Nanobody replacements against a Micromonospora DJ-1/PfpI family protein

The target is a DJ-1/PfpI family protein from Micromonospora, or possibly one domain of it: MRATGRSDTVLFVVYDGVRLLDVTGPLEVFTVANEHGGTYRPVLASPDGRDVVSSAGVRLGADVALSEVTGPVGTLVVPGAPDWQATAADRPLLDQIRRLAAGRQQQRVREAGEAERDDRPGGQAERGQRFPQALGSGHAR

The starting binder is a nanobody of 114 residues: QVQLVESGGGLVQVGGSLRLSCVVSGSVDRSFSIGWYRQAPGKRREMVADIFRRGRKFYAGSVKGRFTISRDNAKKTSYLQMNNVKPEDTGVYYCRLGFGKEYWGQGTQVTVSS

The predicted pose of the binder on its target:
């Protein structure tokens, strides 16, 4: 499945008390990039999928609950808050952020490997099965 | 089991208009967007437009101002109104549903001729 093999999703984690500019600034950057040939999909996700109120009192709509984001995302935007200590103590929020960050890291490693093998089927052999040798091919020991 | 069926593709003259439809059948519990993508010969599939369940939209810059995406949630249908088409709009247009687990249609050909 290749047409969307690189994720163009930009996931904004929004929550009550978020600093508005930390959301709207990057959102505007991706919006402008799309006007100049970009293909980004900005998605706003809140912990339970409900709208949130920023620290400035402005309501931000959410498209989805964080727990419903199960696929890889290309960019994860985690805005700050004036009360960052309350945010840092929000374990369920942080666990979801960590889950999404780990998925992004795994996807980026895969994409880098594909770019390196672009002229050869060697990516097949580098799927490593050949293997590192359990012994020593592809540097493996 | 979810199926997406695109329709409305065909031949259209430069500067003309065409309306694509995507009908979703089946039950989809976690879907929040219906999008349109296209693939021209020799090119990668690219996003054209996307619309979320609550109506928020976004467009690729190359189609903004010319194309309009909409949805009818009761009919589980997304529409892509293509106006003022250009030769570079030629390609196979795919409907996409979801985020995470994605569903795709089989595509409908749009050919812009002069």
């Amino acid at each position: 499945m290749r047409a969307t093999g690189r994720s163009d999703t930009v996931l904004f984690v929004v929550y009550d008390g978020v600093r508005l500019l930390d959301v709207t600034g990057p959102l505007e950057v991706f919006t402008v990039a799309n006007e100049h040939g970009g293909t980004y999909r900005p998605v706003l996700a809140s912990p339970d999928g409900r709208d949130v109120v920023s620290s400035a009192g402005v309501r931000l709509g959410a498209d989805v609950a964080l727990s419903e984001v199960t696929g890889p995302v290309g960019t994860l935007v985690v805005p700050g808050a004036p009360d960052w200590q309350a945010t840092a103590a929000d374990r369920p929020l942080l666990d979801q952020i960590r889950r999404l960050a780990a998925g992004r890291q795994q996807q980026r490693v895969r994409e880098a490997g594909e770019a390196e093998r672009d002229d050869r089927p060697g990516g097949q052999a580098e799927r490593g099965q050949r293997f590192p040798q359990a012994l020593g091919s592809g540097h493996a020991r | 089991q979810v199926q997406l069926v695109e329709s409305g593709g065909g031949l259209v003259q430069v500067g003309g208009s065409l309306r694509l439809s995507c009908v979703v059948s089946g039950s989809v519990d976690r879907s929040f967007s219906i999008g349109w993508y296209r693939q021209a010969p020799g090119k990668r599939r690219e996003m054209v437009a996307d619309i979320f369940r609550r109506g928020r939209k976004f467009y690729a810059g190359s189609v903004k101002g010319r194309f309009t995406i909409s949805r009818d949630n009761a009919k589980k249908t997304s529409y892509l109104q293509m106006n003022n088409v250009k030769p570079e709009d030629t390609g196979v247009y795919y409907c996409r549903l979801g985020f995470g687990k994605e569903y795709w249609g089989q595509g409908t050909q749009v050919t812009v001729s002069s």

The site lies on strands and loops of the target. Target Arg41 forms salt bridges with binder Asp50 and Glu102, lies against binder Phe58, and sits near the like charge of binder Arg96. Target Val43, Val64 and Val69 offer nonpolar surface to binder Phe52, Phe32 and Phe99, respectively. Target Asp51 and Asp63 pair with Arg54 and Arg56 in CDR2, the second of the nanobody's three binding loops.

Numbering runs sequentially along each chain and follows no antibody scheme. Every structure and binding outcome here is computed, and none comes from a measurement. Each mutant is made from the parent sequence, meaning the best design so far, and is compared with it. Replacements are always in the binder.

Gly100Ser, in CDR3, is predicted to stabilize the complex. Glycine only grazes target Thr70 and Gly71, and serine adds an equally faint contact with target Glu68. The binder shifts, however: its Arg53 gains a backbone hydrogen bond with target Asp63, its Met47 meets target Arg41, and its Phe32 leaves target Val64. Serine is less flexible than glycine, so the benefit may come through loop shape. This mutant becomes the parent sequence.

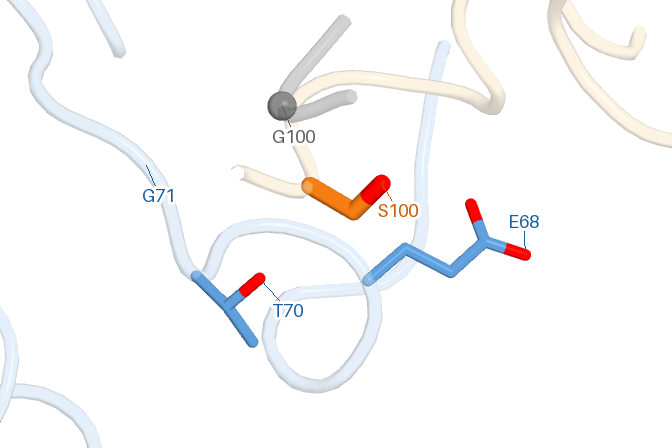
Gly100Ser is shown with the old residue in gray, the new side chain in orange, and target Glu68, Thr70 and Gly71 in blue. These views use one predicted model apiece and draw its polar contacts as dashes; the text follows the consensus of the predictions, so the two can differ.

Asp50Tyr + Arg53Thr, both in CDR2, is far less likely to bind, by the model, and has no reliable placement. In the parent sequence, binder Asp50 pairs with target Arg41, while binder Arg53 pairs with target Glu68 and rests on target Asp63 and Val64. Neutral side chains cannot keep those salt bridges, a plausible cause that we cannot assign to either replacement alone.

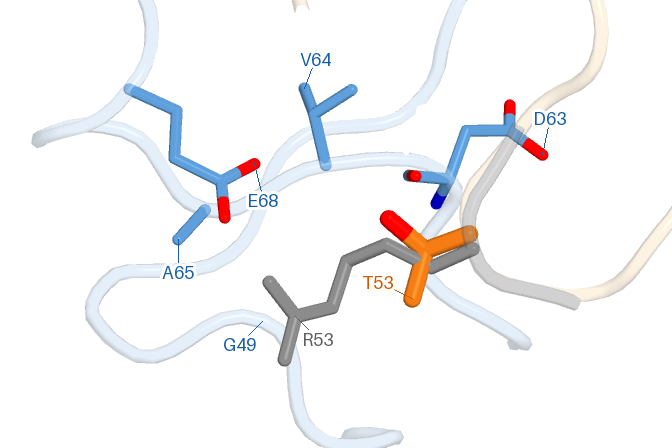
Arg53Thr is overlaid on the parent pose near target Asp63, Val64 and Glu68.

With Arg54Trp + Ser100Ala, predicted affinity is much lower. Tryptophan cannot reproduce the salt bridge from binder Arg54 to target Asp51, and alanine removes a hydroxyl at the edge of the interface. The lost charge seems the likelier cause, but the modelled complex is too uncertain to show new contacts.

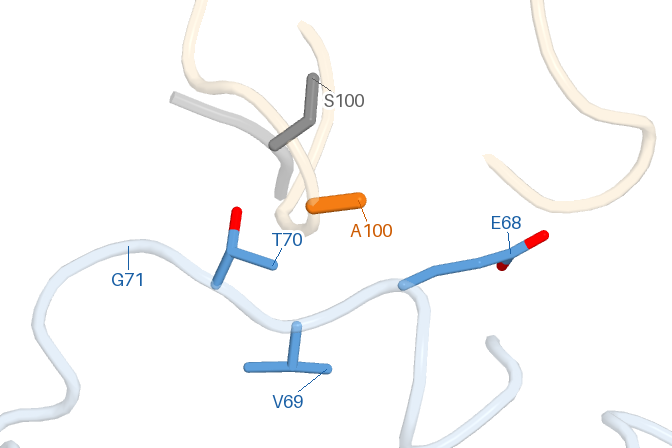
Ser100Ala appears beside target Glu68, Val69, Thr70 and Gly71.

Lys57Thr leaves predicted affinity essentially unchanged. Neither residue makes a lasting contact with the target, although both neighbors in CDR2 do. Being in a binding loop does not put a side chain in the interface. The parent sequence keeps its lysine.

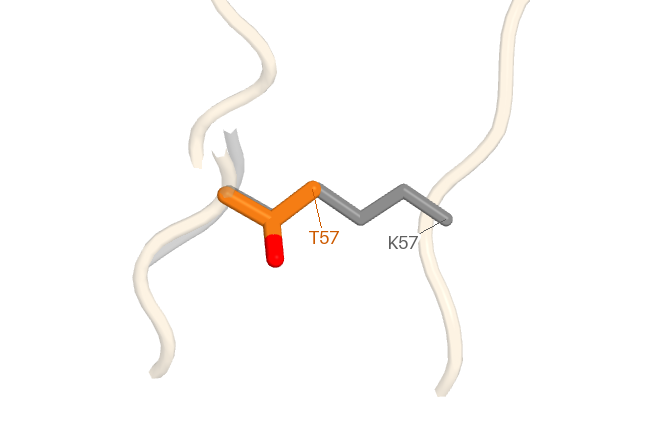
Lys57Thr is shown with no target residue near enough to draw.

Arg56His + Phe58Asp is predicted to destabilize the complex severely, leaving no trustworthy pose. Binder Arg56 normally pairs with target Asp63 and hydrogen bonds to the backbone of target Pro42, while binder Phe58 covers target Arg41 and Pro42. Histidine is shorter and mostly neutral, and aspartate has no broad nonpolar face, so both sets of contacts probably suffer.

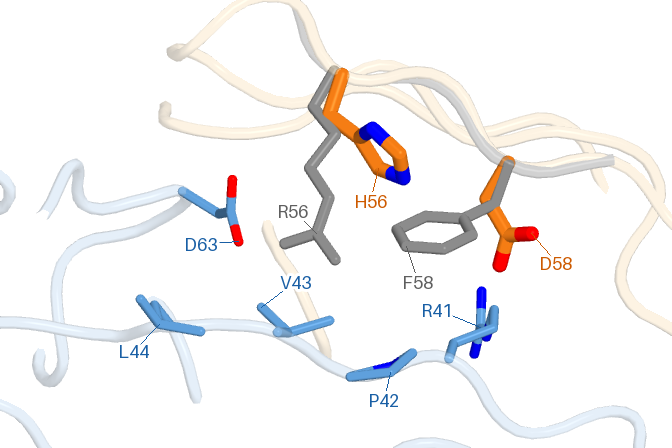
Arg56His + Phe58Asp is overlaid on the parent pose near target Arg41, Pro42 and Asp63.

Phe32Ser + Phe99Leu, in CDR1 and CDR3, is predicted to bind more tightly. Binder Phe32 has no steady partner in the parent sequence, and serine just brushes target Val64. Leucine keeps the packing of binder Phe99 on target Val43 and Val64, while its backbone hydrogen bonds move from target Thr70 and Gly71 to target Thr9 and Arg41. In the shifted pose, binder Ser33 and Arg96 gain contacts with target Arg41, and binder Arg53 releases target Asp63. Smaller side chains may let the loops settle better. Both replacements are carried forward.

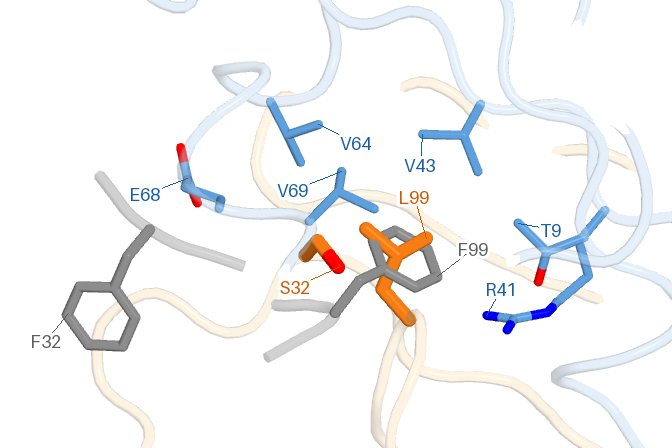
Phe32Ser + Phe99Leu is shown with target Thr9, Arg41, Val43 and Val64.

For Ser32Asn + Arg54Lys, predicted affinity is higher. The longer asparagine packs against target Val64, which serine hardly reaches. Lysine retains the hydrogen bonds that arginine makes to the backbone of target Gly49 and Ala62, but gives up the salt bridge with target Asp51, suggesting that this pairing is dispensable. Hydrogen bonds to target Arg41 also disappear, so the contacts explain the gain only in part. This mutant is the new parent sequence.

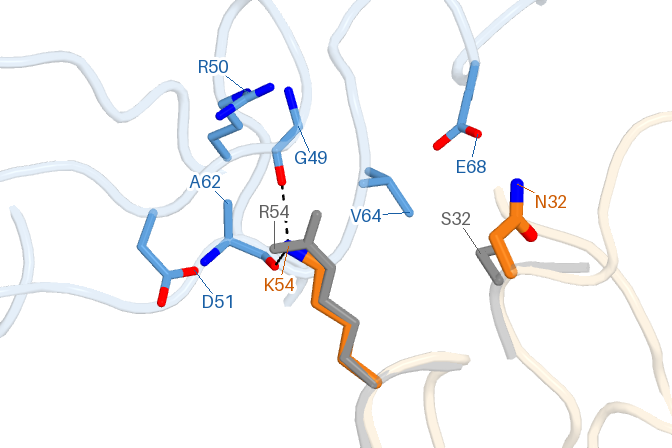
Ser32Asn + Arg54Lys is shown with target Gly49, Asp51, Ala62 and Val64.

Asp50Trp + Arg56His is predicted to bind far more weakly. The original residues form salt bridges with target Arg41 and Asp63, respectively. The mutant cannot be placed with confidence, perhaps because both charge pairs are lost and a bulky ring must fit where a small acid sat.

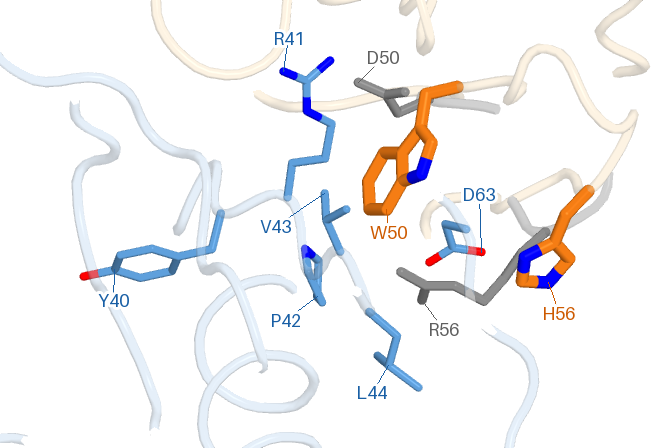
Asp50Trp + Arg56His appears beside target Arg41, Pro42 and Asp63.

Arg56Gln + Ser100Gln makes binding much less likely, by the model, and no dependable pose emerges. Glutamine can donate hydrogen bonds, but it lacks the charge with which binder Arg56 meets target Asp63. Binder Ser100 by now hydrogen bonds to the backbone of target Gly71, a close contact that a longer side chain may not fit.

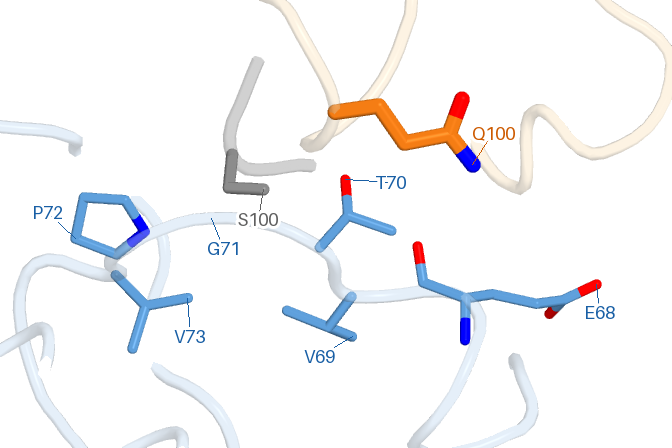
Ser100Gln is overlaid on the parent pose beside target residues Glu68 to Val73.

Phe58Lys + Arg96Leu sharply lowers predicted affinity. The new contacts look attractive: lysine reaches target Asp63 and the backbone of target Pro42, and leucine removes a positive charge beside target Arg41. Yet both original residues pack against that arginine, and this packing is lost. The binder also shifts, pulling its Asn32 off target Val64 and its Met47 off target Asn34 and Thr39. New polar contacts apparently do not repay the lost packing.

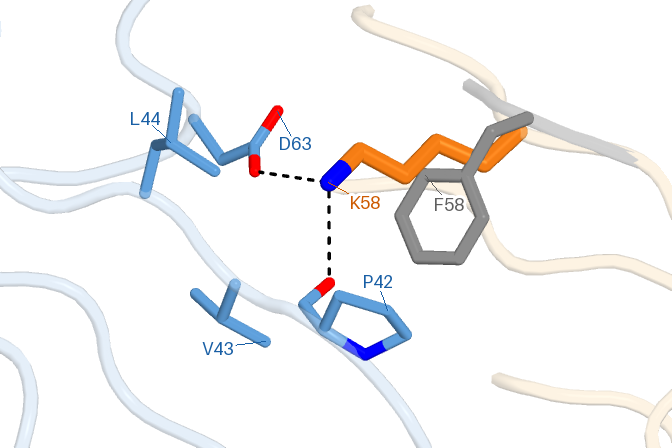
Phe58Lys is shown near target Pro42 and Asp63, with the parent binder overlaid on the new pose.

Arg53Tyr + Ser100Arg is predicted to bind more weakly. Tyrosine loses the salt bridge to target Glu68 and finds no steady substitute. The new arginine only skims the target, without serine's hydrogen bond to target Gly71. Either loss could matter, as could the broken pairing of binder Glu102 with target Arg41.

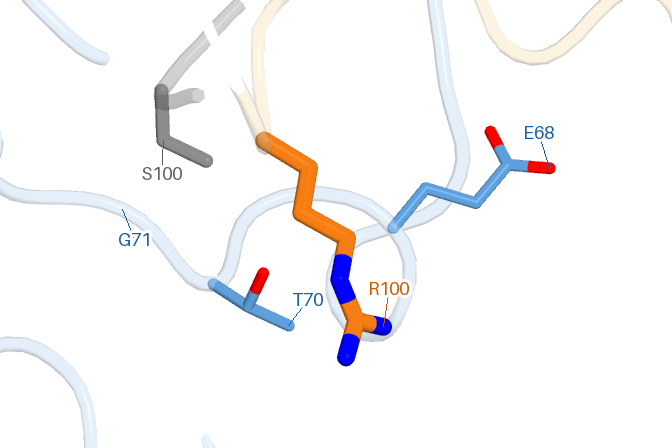
Ser100Arg is shown near target Glu68, Thr70 and Gly71, with the parent binder overlaid on the new pose.

Arg56Pro is predicted to destabilize the complex greatly, and its binding geometry is unresolved. Proline can supply neither the salt bridge to target Asp63 nor the hydrogen bond to target Pro42. This single replacement shows that the position matters in the model, although proline may also distort the binder's backbone.

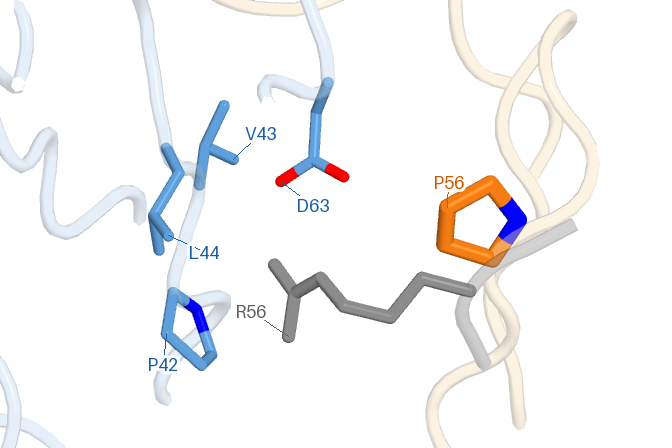
Arg56Pro appears beside target Pro42, Val43, Leu44 and Asp63.

With Phe58Trp, predicted affinity is lower. The larger ring keeps target Pro42 and reaches target Leu27, but no longer rests on target Arg41. Binder Lys64 also loses its salt bridge with target Glu35. Aromatic character alone seems insufficient here, and phenylalanine may simply fit the surface better.

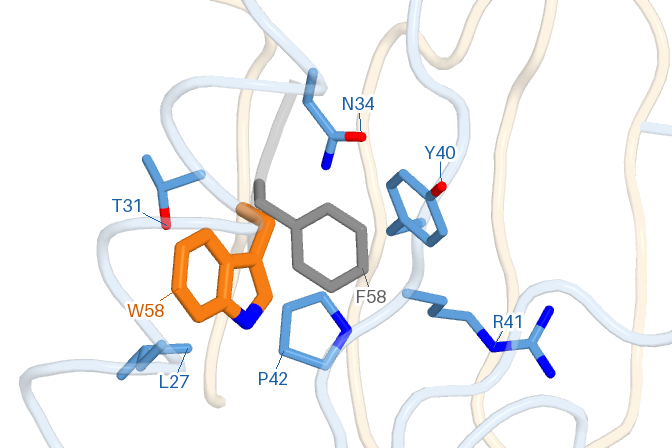
Phe58Trp is shown with target Leu27, Arg41 and Pro42.

Arg30Ser + Arg56Phe is far less likely to bind, by the model, which finds no convincing arrangement. Binder Arg30 has no stable target contact in the parent sequence, so suspicion falls on position 56. A phenyl ring offers neither a charge for target Asp63 nor a hydrogen bond donor for target Pro42.

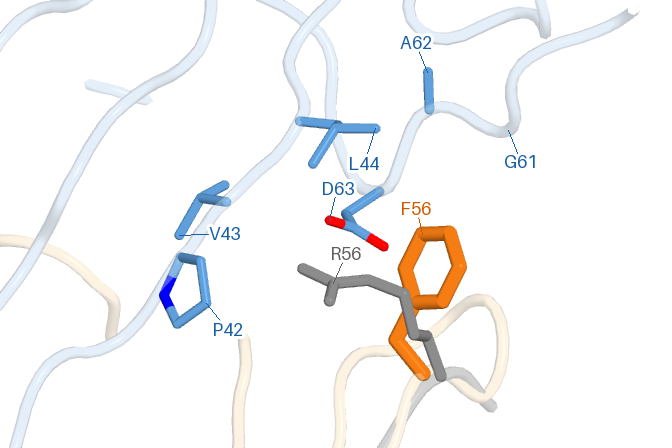
Arg56Phe is overlaid on the parent pose near target Pro42, Leu44 and Asp63.

Asp29Ser + Phe52Leu is predicted to stabilize the complex. Binder position 29 makes no steady contact either way, and leucine covers target Val43 and Asp63 just as phenylalanine does. The pose shifts, giving binder Arg30 a salt bridge with target Glu68 and bringing binder Lys54 against target Asp63, while binder Lys64 parts from target Glu35. Removing an acid might free the neighboring arginine, or leucine might permit the shift. Both replacements join the parent sequence.

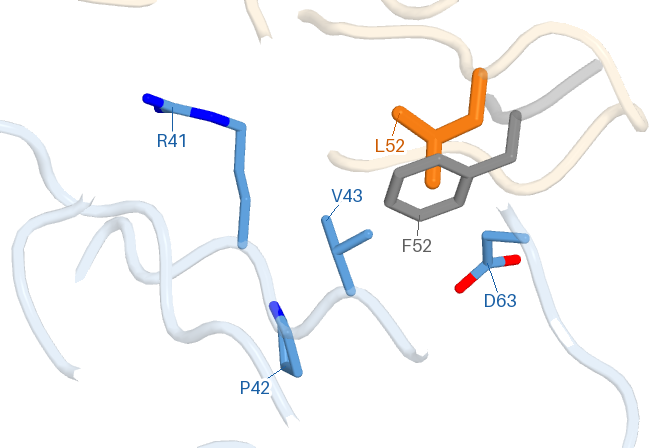
Phe52Leu appears beside target Arg41, Pro42, Val43 and Asp63.

Arg56Tyr + Leu99Gln is predicted to bind much more weakly, with no reliable structure to inspect. Tyrosine removes the charge facing target Asp63. Binder Leu99 lies on target Val43, with its backbone now bonded to target Thr70 and Gly71, and a polar glutamine probably suits that valine poorly.

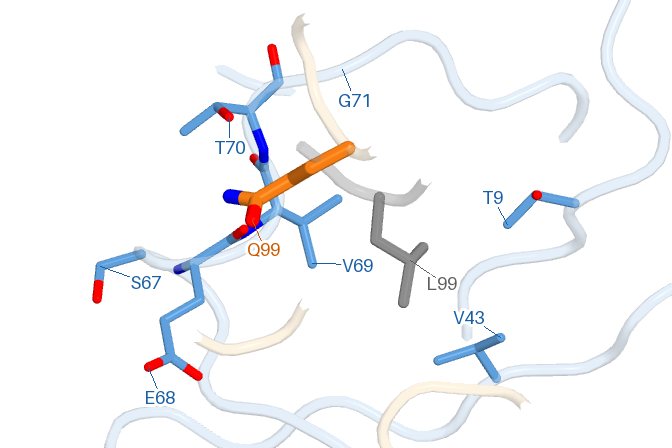
Leu99Gln is overlaid on the parent pose near target Val43, Thr70 and Gly71.

Glu102Phe, in CDR3, lowers predicted affinity. The glutamate by now only grazes target Ala3 and Thr4, whereas phenylalanine packs against target Ser7. The binder moves and gains polar contacts elsewhere, but its Leu99 loses a backbone hydrogen bond with target Thr70. That loss may contribute, though the contacts give no clear explanation.

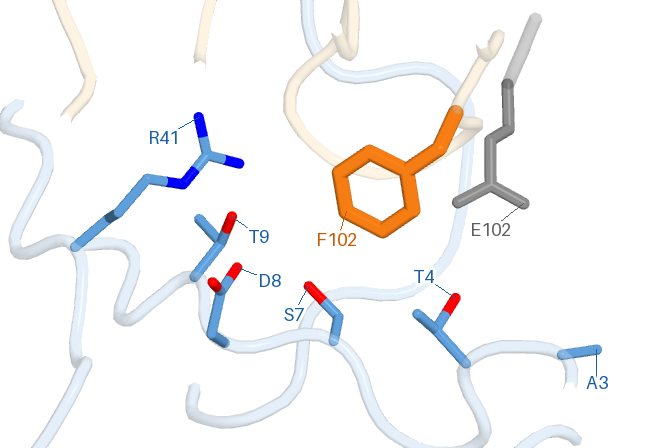
Glu102Phe is shown with target Ala3, Thr4 and Ser7.

Lys54Glu + Lys101Arg makes binding far less likely, by the model, and leaves the pose uncertain. Binder Lys101 hardly touches target Thr70, and arginine preserves its charge. The reversal at position 54 is the likelier cause, since glutamate cannot donate lysine's hydrogen bonds to target Gly49 and Ala62 and would put an acid beside target Asp63.

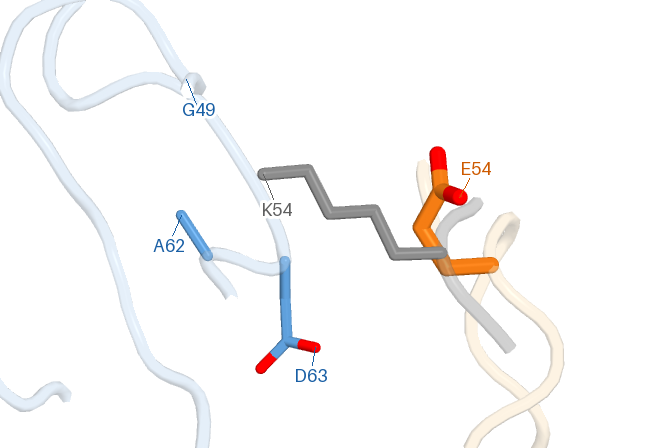
Lys54Glu appears beside target Gly49, Ala62 and Asp63.

The best design overall carries Asp29Ser + Phe32Asn + Phe52Leu + Arg54Lys + Phe99Leu + Gly100Ser. It is predicted to bind far more tightly than the starting nanobody, and its interface is modelled with confidence.

Its sequence is: QVQLVESGGGLVQVGGSLRLSCVVSGSVSRSNSIGWYRQAPGKRREMVADILRKGRKFYAGSVKGRFTISRDNAKKTSYLQMNNVKPEDTGVYYCRLGLSKEYWGQGTQVTVSS

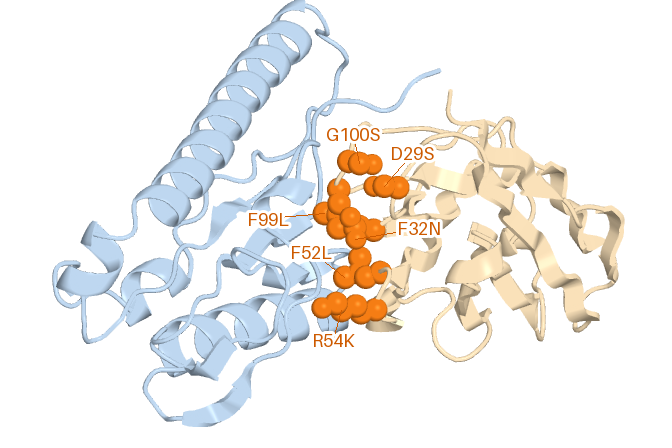
The final complex is shown with the target in pale blue, the binder in pale orange, and side chains that differ from the start as orange spheres.

For this target, the predictions favor an interface carried by the binder's CDR2. Binder Asp50 supplies an acid for target Arg41, and binder Phe58 supplies a ring that covers target Arg41 and Pro42. Binder Arg56 links target Asp63 with the backbone of target Pro42, while position 54 favors a positive hydrogen bond donor for the backbone of target Gly49 and Ala62. Around this core, the favored binder residues are modest in size: Leu52 and Leu99 on target Val43, Asn32 on target Val64, and serine at position 100. Of the retained replacements, only that serine is tested alone.

The predictions disfavor removing or reversing the charges at binder positions 50, 54 and 56, although most of that evidence comes from paired replacements. They also argue against a charged residue or a larger ring at position 58, phenylalanine at 102 and, less certainly, long side chains at 100.